# Fitting a nanobody to prebacteriocin

The target was prebacteriocin from Lacticaseibacillus, possibly a single domain of it: MTDKRETLMSMLSKAYANPTIKAEPALRALIETNAKKVDEGDDDKAYVTAVTQLSHDISKYYLIHHAVPEELVAVFNYIKKDVPAADIDAAHYRAQALAAGLIAIPIVWGH

The starting binder was a 113-residue nanobody: DVQLVESGGGLVQPGGSLRLSCAASESISSRHSMAWYRQGPGEQRELVAVIFSSGITMYADSVKGRFTISRDNAKNMVYLLMSNLRPEDTAVYYCNRLKSEPWGQGTQVTVSS

The site was mostly helical. Target residues M9, Y16 and A35 offered nonpolar surface, alongside the charged K22, E32 and K36 and an acidic stretch of D39, E40 and D42. The nanobody's CDR2 loop made most of the initial contacts, while CDR3 lay against target E32, T33 and K36. Numbering runs sequentially along each chain, without an antibody scheme.

All structures and outcomes here came from a model's predictions, not from measurements. Each candidate was built from, and compared with, the best binder so far, called the working design.

## 1. F52→G, S54→G, Y59→H

The candidate carrying F52→G, S54→G and Y59→H ranked worse than the start. Binder F52 had rested against target M9, A35 and D39, and binder S54 had hydrogen-bonded to that aspartate. The model could not place the candidate reliably, perhaps because the glycines removed both a ring and a hydroxyl.

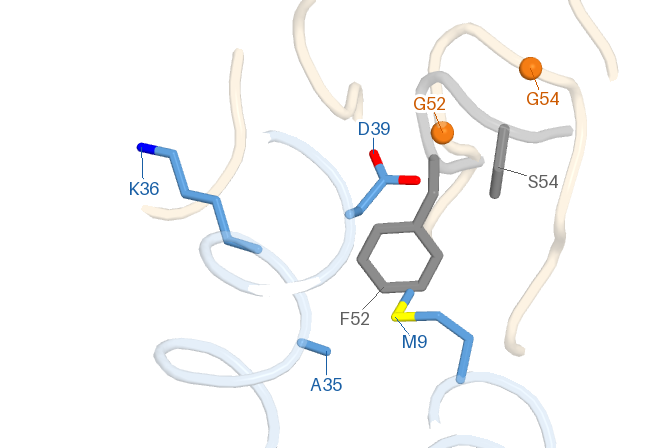
F52→G and S54→G overlaid on the earlier pose, with old side chains in gray, new in orange, and target M9, A35, K36 and D39 in blue. Each close-up shows one of several predicted models, with close polar atoms joined by dashes; the description keeps to bonds found in a majority of the models.

## 2. L98→I

The single replacement L98→I gave a predicted loss. In CDR3, L98 had leaned on target K36 and formed a backbone hydrogen bond with it. Isoleucine branches closer to the backbone and may have fitted less easily, though the complex was too uncertain to confirm this.

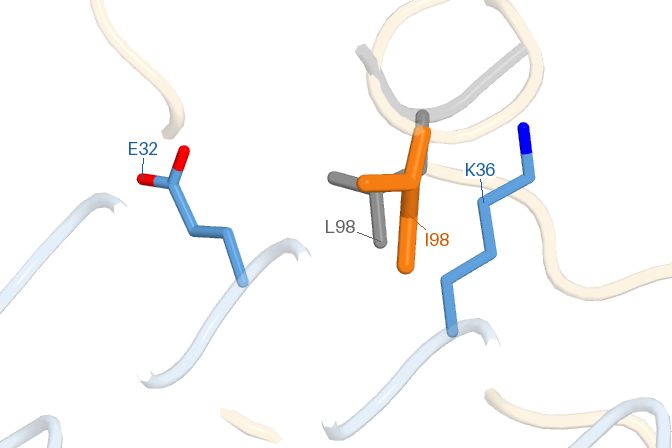
L98→I beside target E32 and K36.

## 3. S53→L, T57→S, M58→Q

Together, S53→L, T57→S and M58→Q came out behind in the prediction. These CDR2 positions had supplied hydrogen bonds to target D39 and S13, plus methionine's contact with target S13 and Y16. Losing a hydroxyl at 53 or adding polarity at 58 could have mattered, but no dependable structure emerged.

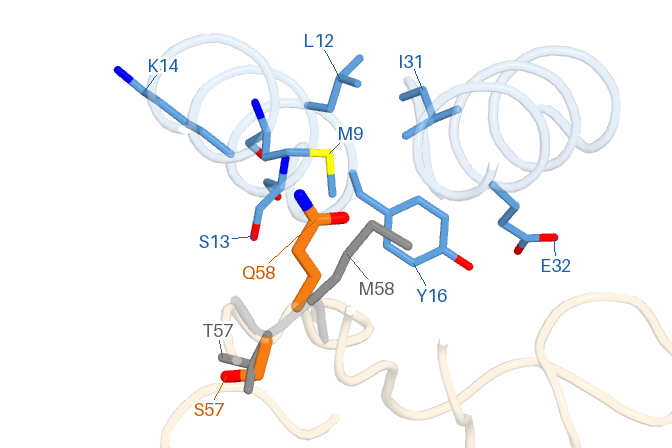
M58→Q and T57→S overlaid on the earlier pose, near target S13 and Y16.

## 4. L98→F

With L98→F, the nanobody was expected to be a much stronger binder. Leucine's backbone hydrogen bond to target K36 disappeared, but the ring lay against both E32 and K36. Charged side chains have nonpolar stems, which phenylalanine probably covered better than leucine or isoleucine could.

Elsewhere, binder S33 gained a hydrogen bond to target E40, binder M58 reached target I31, and binder K99 met target K36. This became the working design.

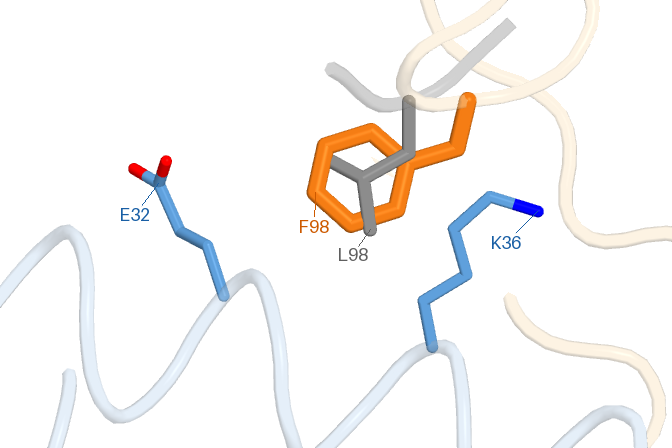
L98→F beside target E32 and K36.

## 5. R31→K, S54→R, F98→L, S100→G

Combining R31→K, S54→R, F98→L and S100→G brought a large predicted loss. Binder K31 gained a salt bridge to target D42, and binder R54 hydrogen-bonded to target D39 and G41. However, that arginine sat near the similarly charged target R5, and position 98 lost contact with target E32. Either cost may have outweighed the new bonds.

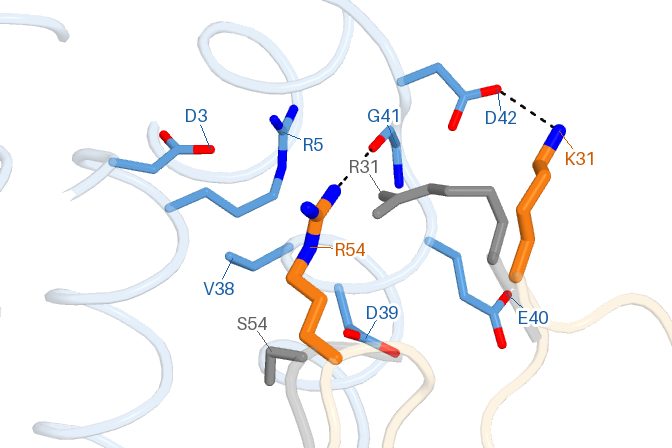
S54→R and R31→K with target R5, D39, G41 and D42.

## 6. R31→K, M58→F, F98→L, E101→T

The set R31→K, M58→F, F98→L and E101→T ranked far worse. Binder F58 kept methionine's contacts and added target A35, while positions 31 and 101 had no lasting partner. Leucine at 98 again fell short of target E32, making the lost ring the likeliest cause, though it was not isolated here.

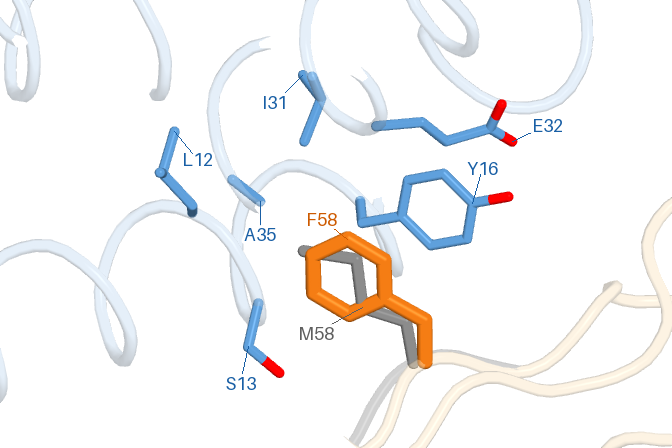
M58→F among target L12, S13, Y16, I31 and A35.

## 7. S33→E, F52→Y, Y59→P

By the model, S33→E, F52→Y and Y59→P made the nanobody much less likely to bind. Its placement was uncertain, so only the old contacts offered clues. Binder S33 had hydrogen-bonded to target E40, which a glutamate might repel. Proline could have disturbed the backbone bond from 59 to target K22, and tyrosine added a hydroxyl to the ring facing target M9 and A35.

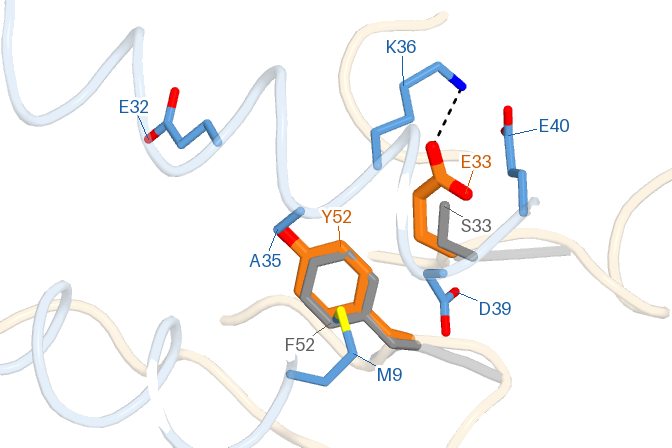
F52→Y and S33→E near target M9, A35, D39 and E40.

## 8. S53→D, T57→I, Y59→K

A candidate with S53→D, T57→I and Y59→K fell far behind in the prediction. The original residues had hydrogen-bonded to target D39, S13 and K22, respectively. Without a trustworthy new complex, repulsion was a reasonable guess: aspartate would have faced an aspartate, and lysine a lysine.

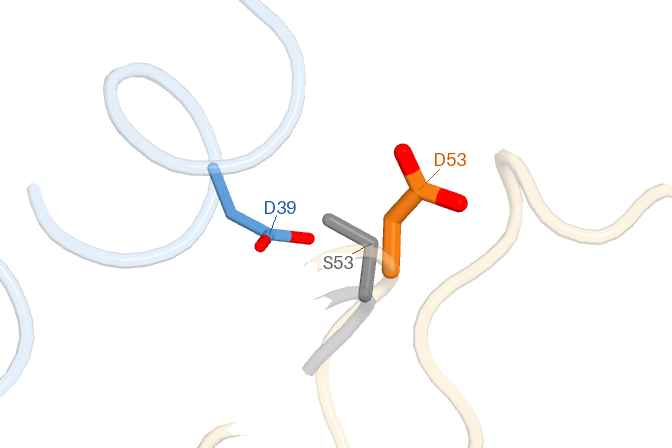
S53→D beside target D39.

## 9. S53→R, S54→M, M58→F

The replacements S53→R, S54→M and M58→F produced a predicted gain. Where binder S53 had bonded only to target D39, arginine formed salt bridges with D39 and D42 and hydrogen bonds to the target backbone from D39 to G41. Binder M54 settled against target R5, E6 and M9, where serine had made little contact. Binder F58 traded target L12 for E32 and A35.

Complementary charge and fuller packing plausibly outweighed the loss of binder T57's backbone bond to target S13. All three replacements entered the working design.

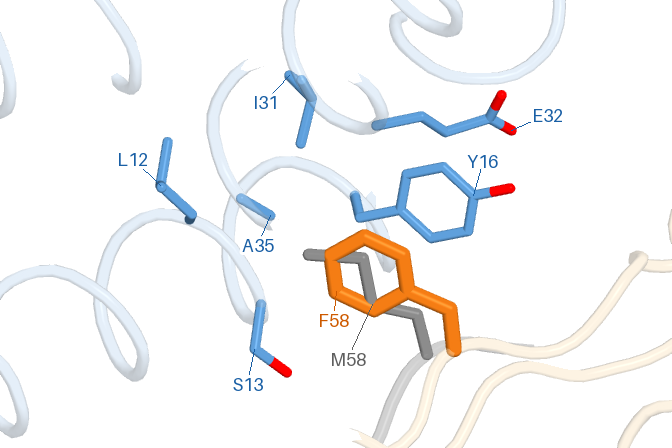
M58→F with target S13, Y16, I31, E32 and A35.

## 10. H32→K, F52→L, Y59→W, S100→Y

With H32→K, F52→L, Y59→W and S100→Y, the candidate was expected to be a far weaker binder. Positions 32 and 100 had only grazed the target, whereas binder F52 had covered target M9, A35 and D39, and binder Y59 had bonded to target K22. Leucine may have filled the ring's space poorly, but the model found no convincing arrangement to inspect.

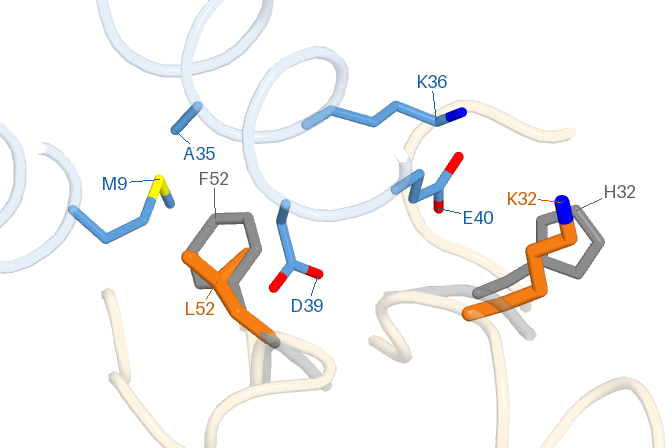
F52→L and H32→K near target M9, A35, D39 and E40.

## 11. R31→K, I56→V, K99→Y

Introducing R31→K, I56→V and K99→Y left the ranking essentially unchanged. Binder V56 still touched target M9, and position 31 remained peripheral. At 99, tyrosine exchanged lysine's salt bridge with target E32 for a hydrogen bond while staying against E32, T33 and K36. Binder F98 also gained a backbone bond to target K36. The changes seemed to balance, and none was kept from this candidate.

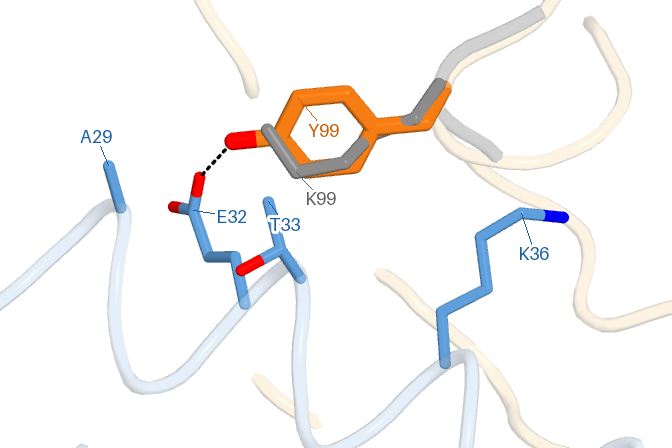
K99→Y beside target A29, E32, T33 and K36.

## 12. R31→K, T57→K, K99→Y, E101→T

The combination R31→K, T57→K, K99→Y and E101→T came out ahead in the prediction and became the working design. Binder Y99 again hydrogen-bonded to target E32. Positions 31 and 57 still only brushed target E40 and S13, and 101 had no consistent contact. The difference from the previous candidate lay in T57→K, E101→T and the retained I56, but the contacts did not explain the gain.

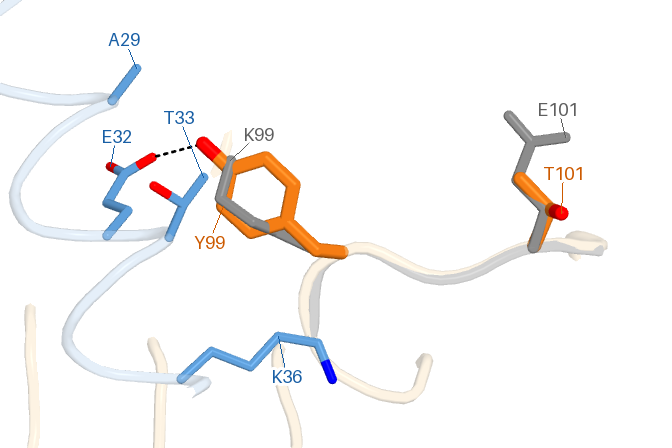
K99→Y and E101→T with target E32, T33 and K36.

## 13. S33→R

On its own, S33→R ranked far worse. In CDR1, serine had hydrogen-bonded to target E40 through both backbone and side chain. Arginine formed salt bridges with target D39 and E40, but also pressed against the positive K36. Binder Y59 lost its bond to target K22, although other contacts appeared. Repulsion and bulk probably cost more than the salt bridges returned.

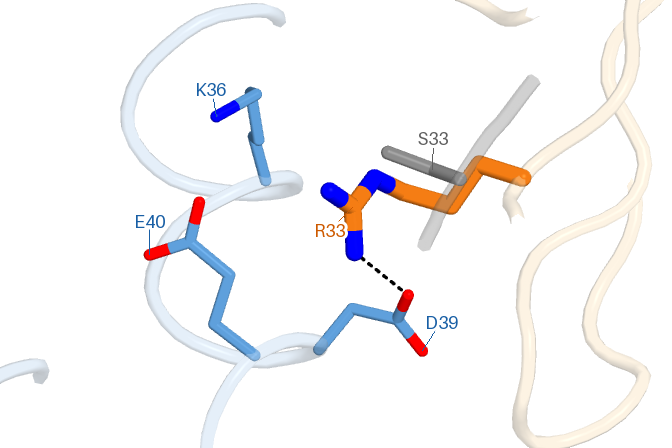
S33→R among target K36, D39 and E40.

## 14. R53→S, F58→M, Y99→D

Applying R53→S, F58→M and Y99→D led to a large predicted loss. Position 53 gave up its salt bridge to target D42, and 58 lost target I31 and A35 while regaining L12. Binder D99 kept only a faint contact with target K36, possibly repelled by target E32. With three parts of the interface thinned at once, no single replacement could be blamed.

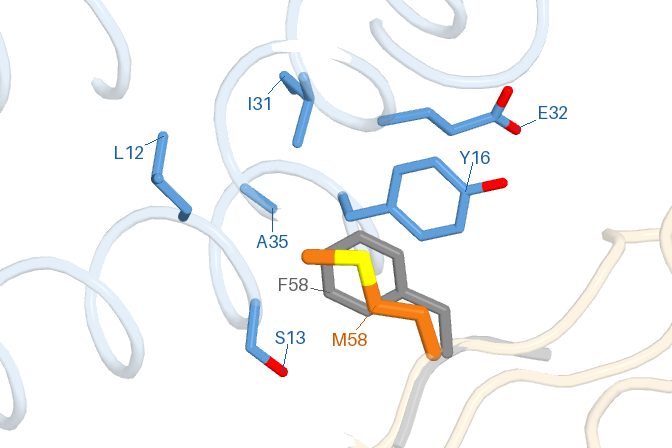
F58→M with target L12, S13, Y16, I31 and A35.

## 15. H32→Q, R53→K, F58→H, Y59→L

The model judged the candidate with H32→Q, R53→K, F58→H and Y59→L much less likely to bind, and could not settle on its position. Lysine kept the charge at 53 but may not have reproduced arginine's hydrogen bonds around target D39 and E40. Histidine at 58 offered a smaller, more polar ring to target Y16, I31 and A35.

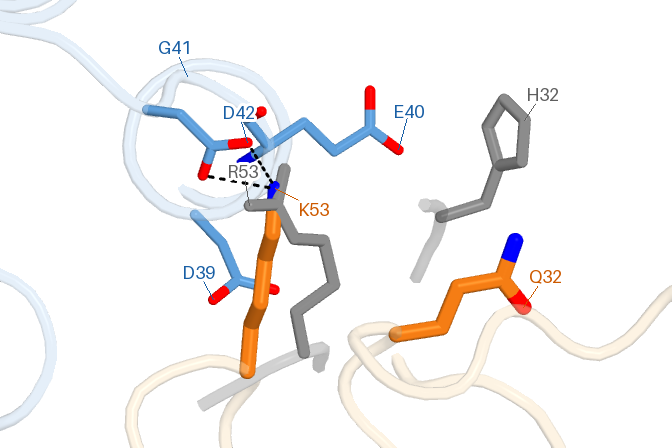
R53→K and H32→Q near target D39, E40, G41 and D42.

## 16. F52→H, M54→Q, F98→Y

The trio F52→H, M54→Q and F98→Y came out far behind in the prediction. Binder F52 and M54 had both contacted target M9, and binder F98 had rested on target E32. Each replacement made a nonpolar side chain more polar, a plausible cost, although the resulting complex was unreliable.

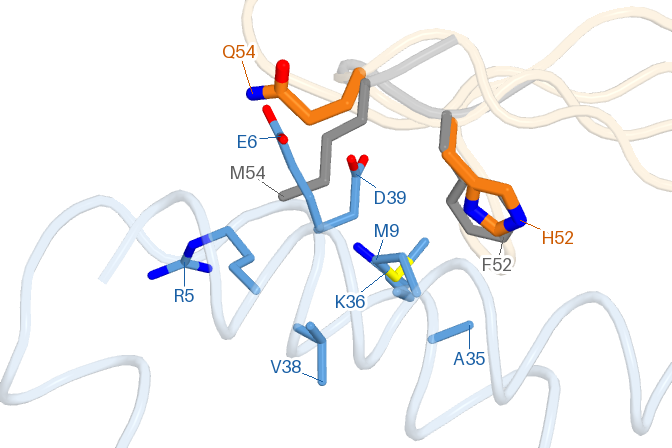
M54→Q and F52→H overlaid on the earlier pose, near target R5, E6, M9, A35 and D39.

## What this target wants from a binder

Candidate 12 was the best overall, ranking far better than the start with a confidently predicted interface. It carried R31→K, S53→R, S54→M, T57→K, M58→F, L98→F, K99→Y and E101→T.

Its sequence was: DVQLVESGGGLVQPGGSLRLSCAASESISSKHSMAWYRQGPGEQRELVAVIFRMGIKFYADSVKGRFTISRDNAKNMVYLLMSNLRPEDTAVYYCNRFYSTPWGQGTQVTVSS

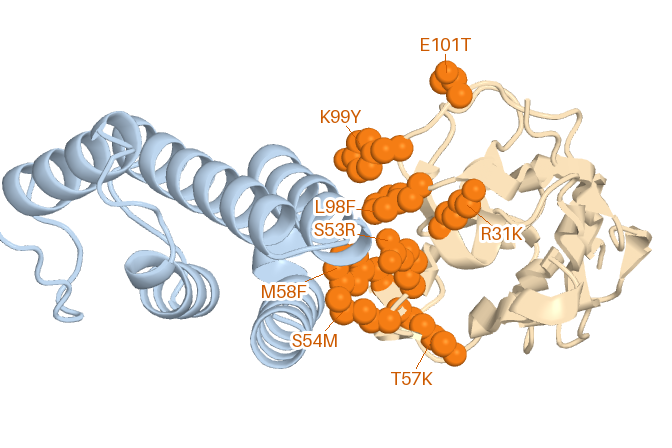
The final complex, with the target in pale blue, the binder in pale orange, and side chains that differ from the start as orange spheres.

The predictions favored a nonpolar CDR2 surface: binder F52, M54 and I56 around target M9, and binder F58 against target Y16, I31 and A35. In CDR3 they favored phenylalanine at 98 against target E32, the only gain traced to one replacement. Tyrosine and lysine both appeared to suit position 99.

Around that core, the favored design placed binder R53 at the target's acidic D39–D42 stretch and kept the small binder S33 bonded to target E40. Target K22 was held by the backbone of binder Y59 and a salt bridge from framework D61.

The predictions disfavored isoleucine or leucine at 98 and arginine at 33. Less directly, combined replacements argued against changing F52, putting polar residues at 58, or setting like charges together, as with an acid at 53 or 99 or arginine at 54. On this mixed surface, extra salt bridges alone were not enough for a predicted gain.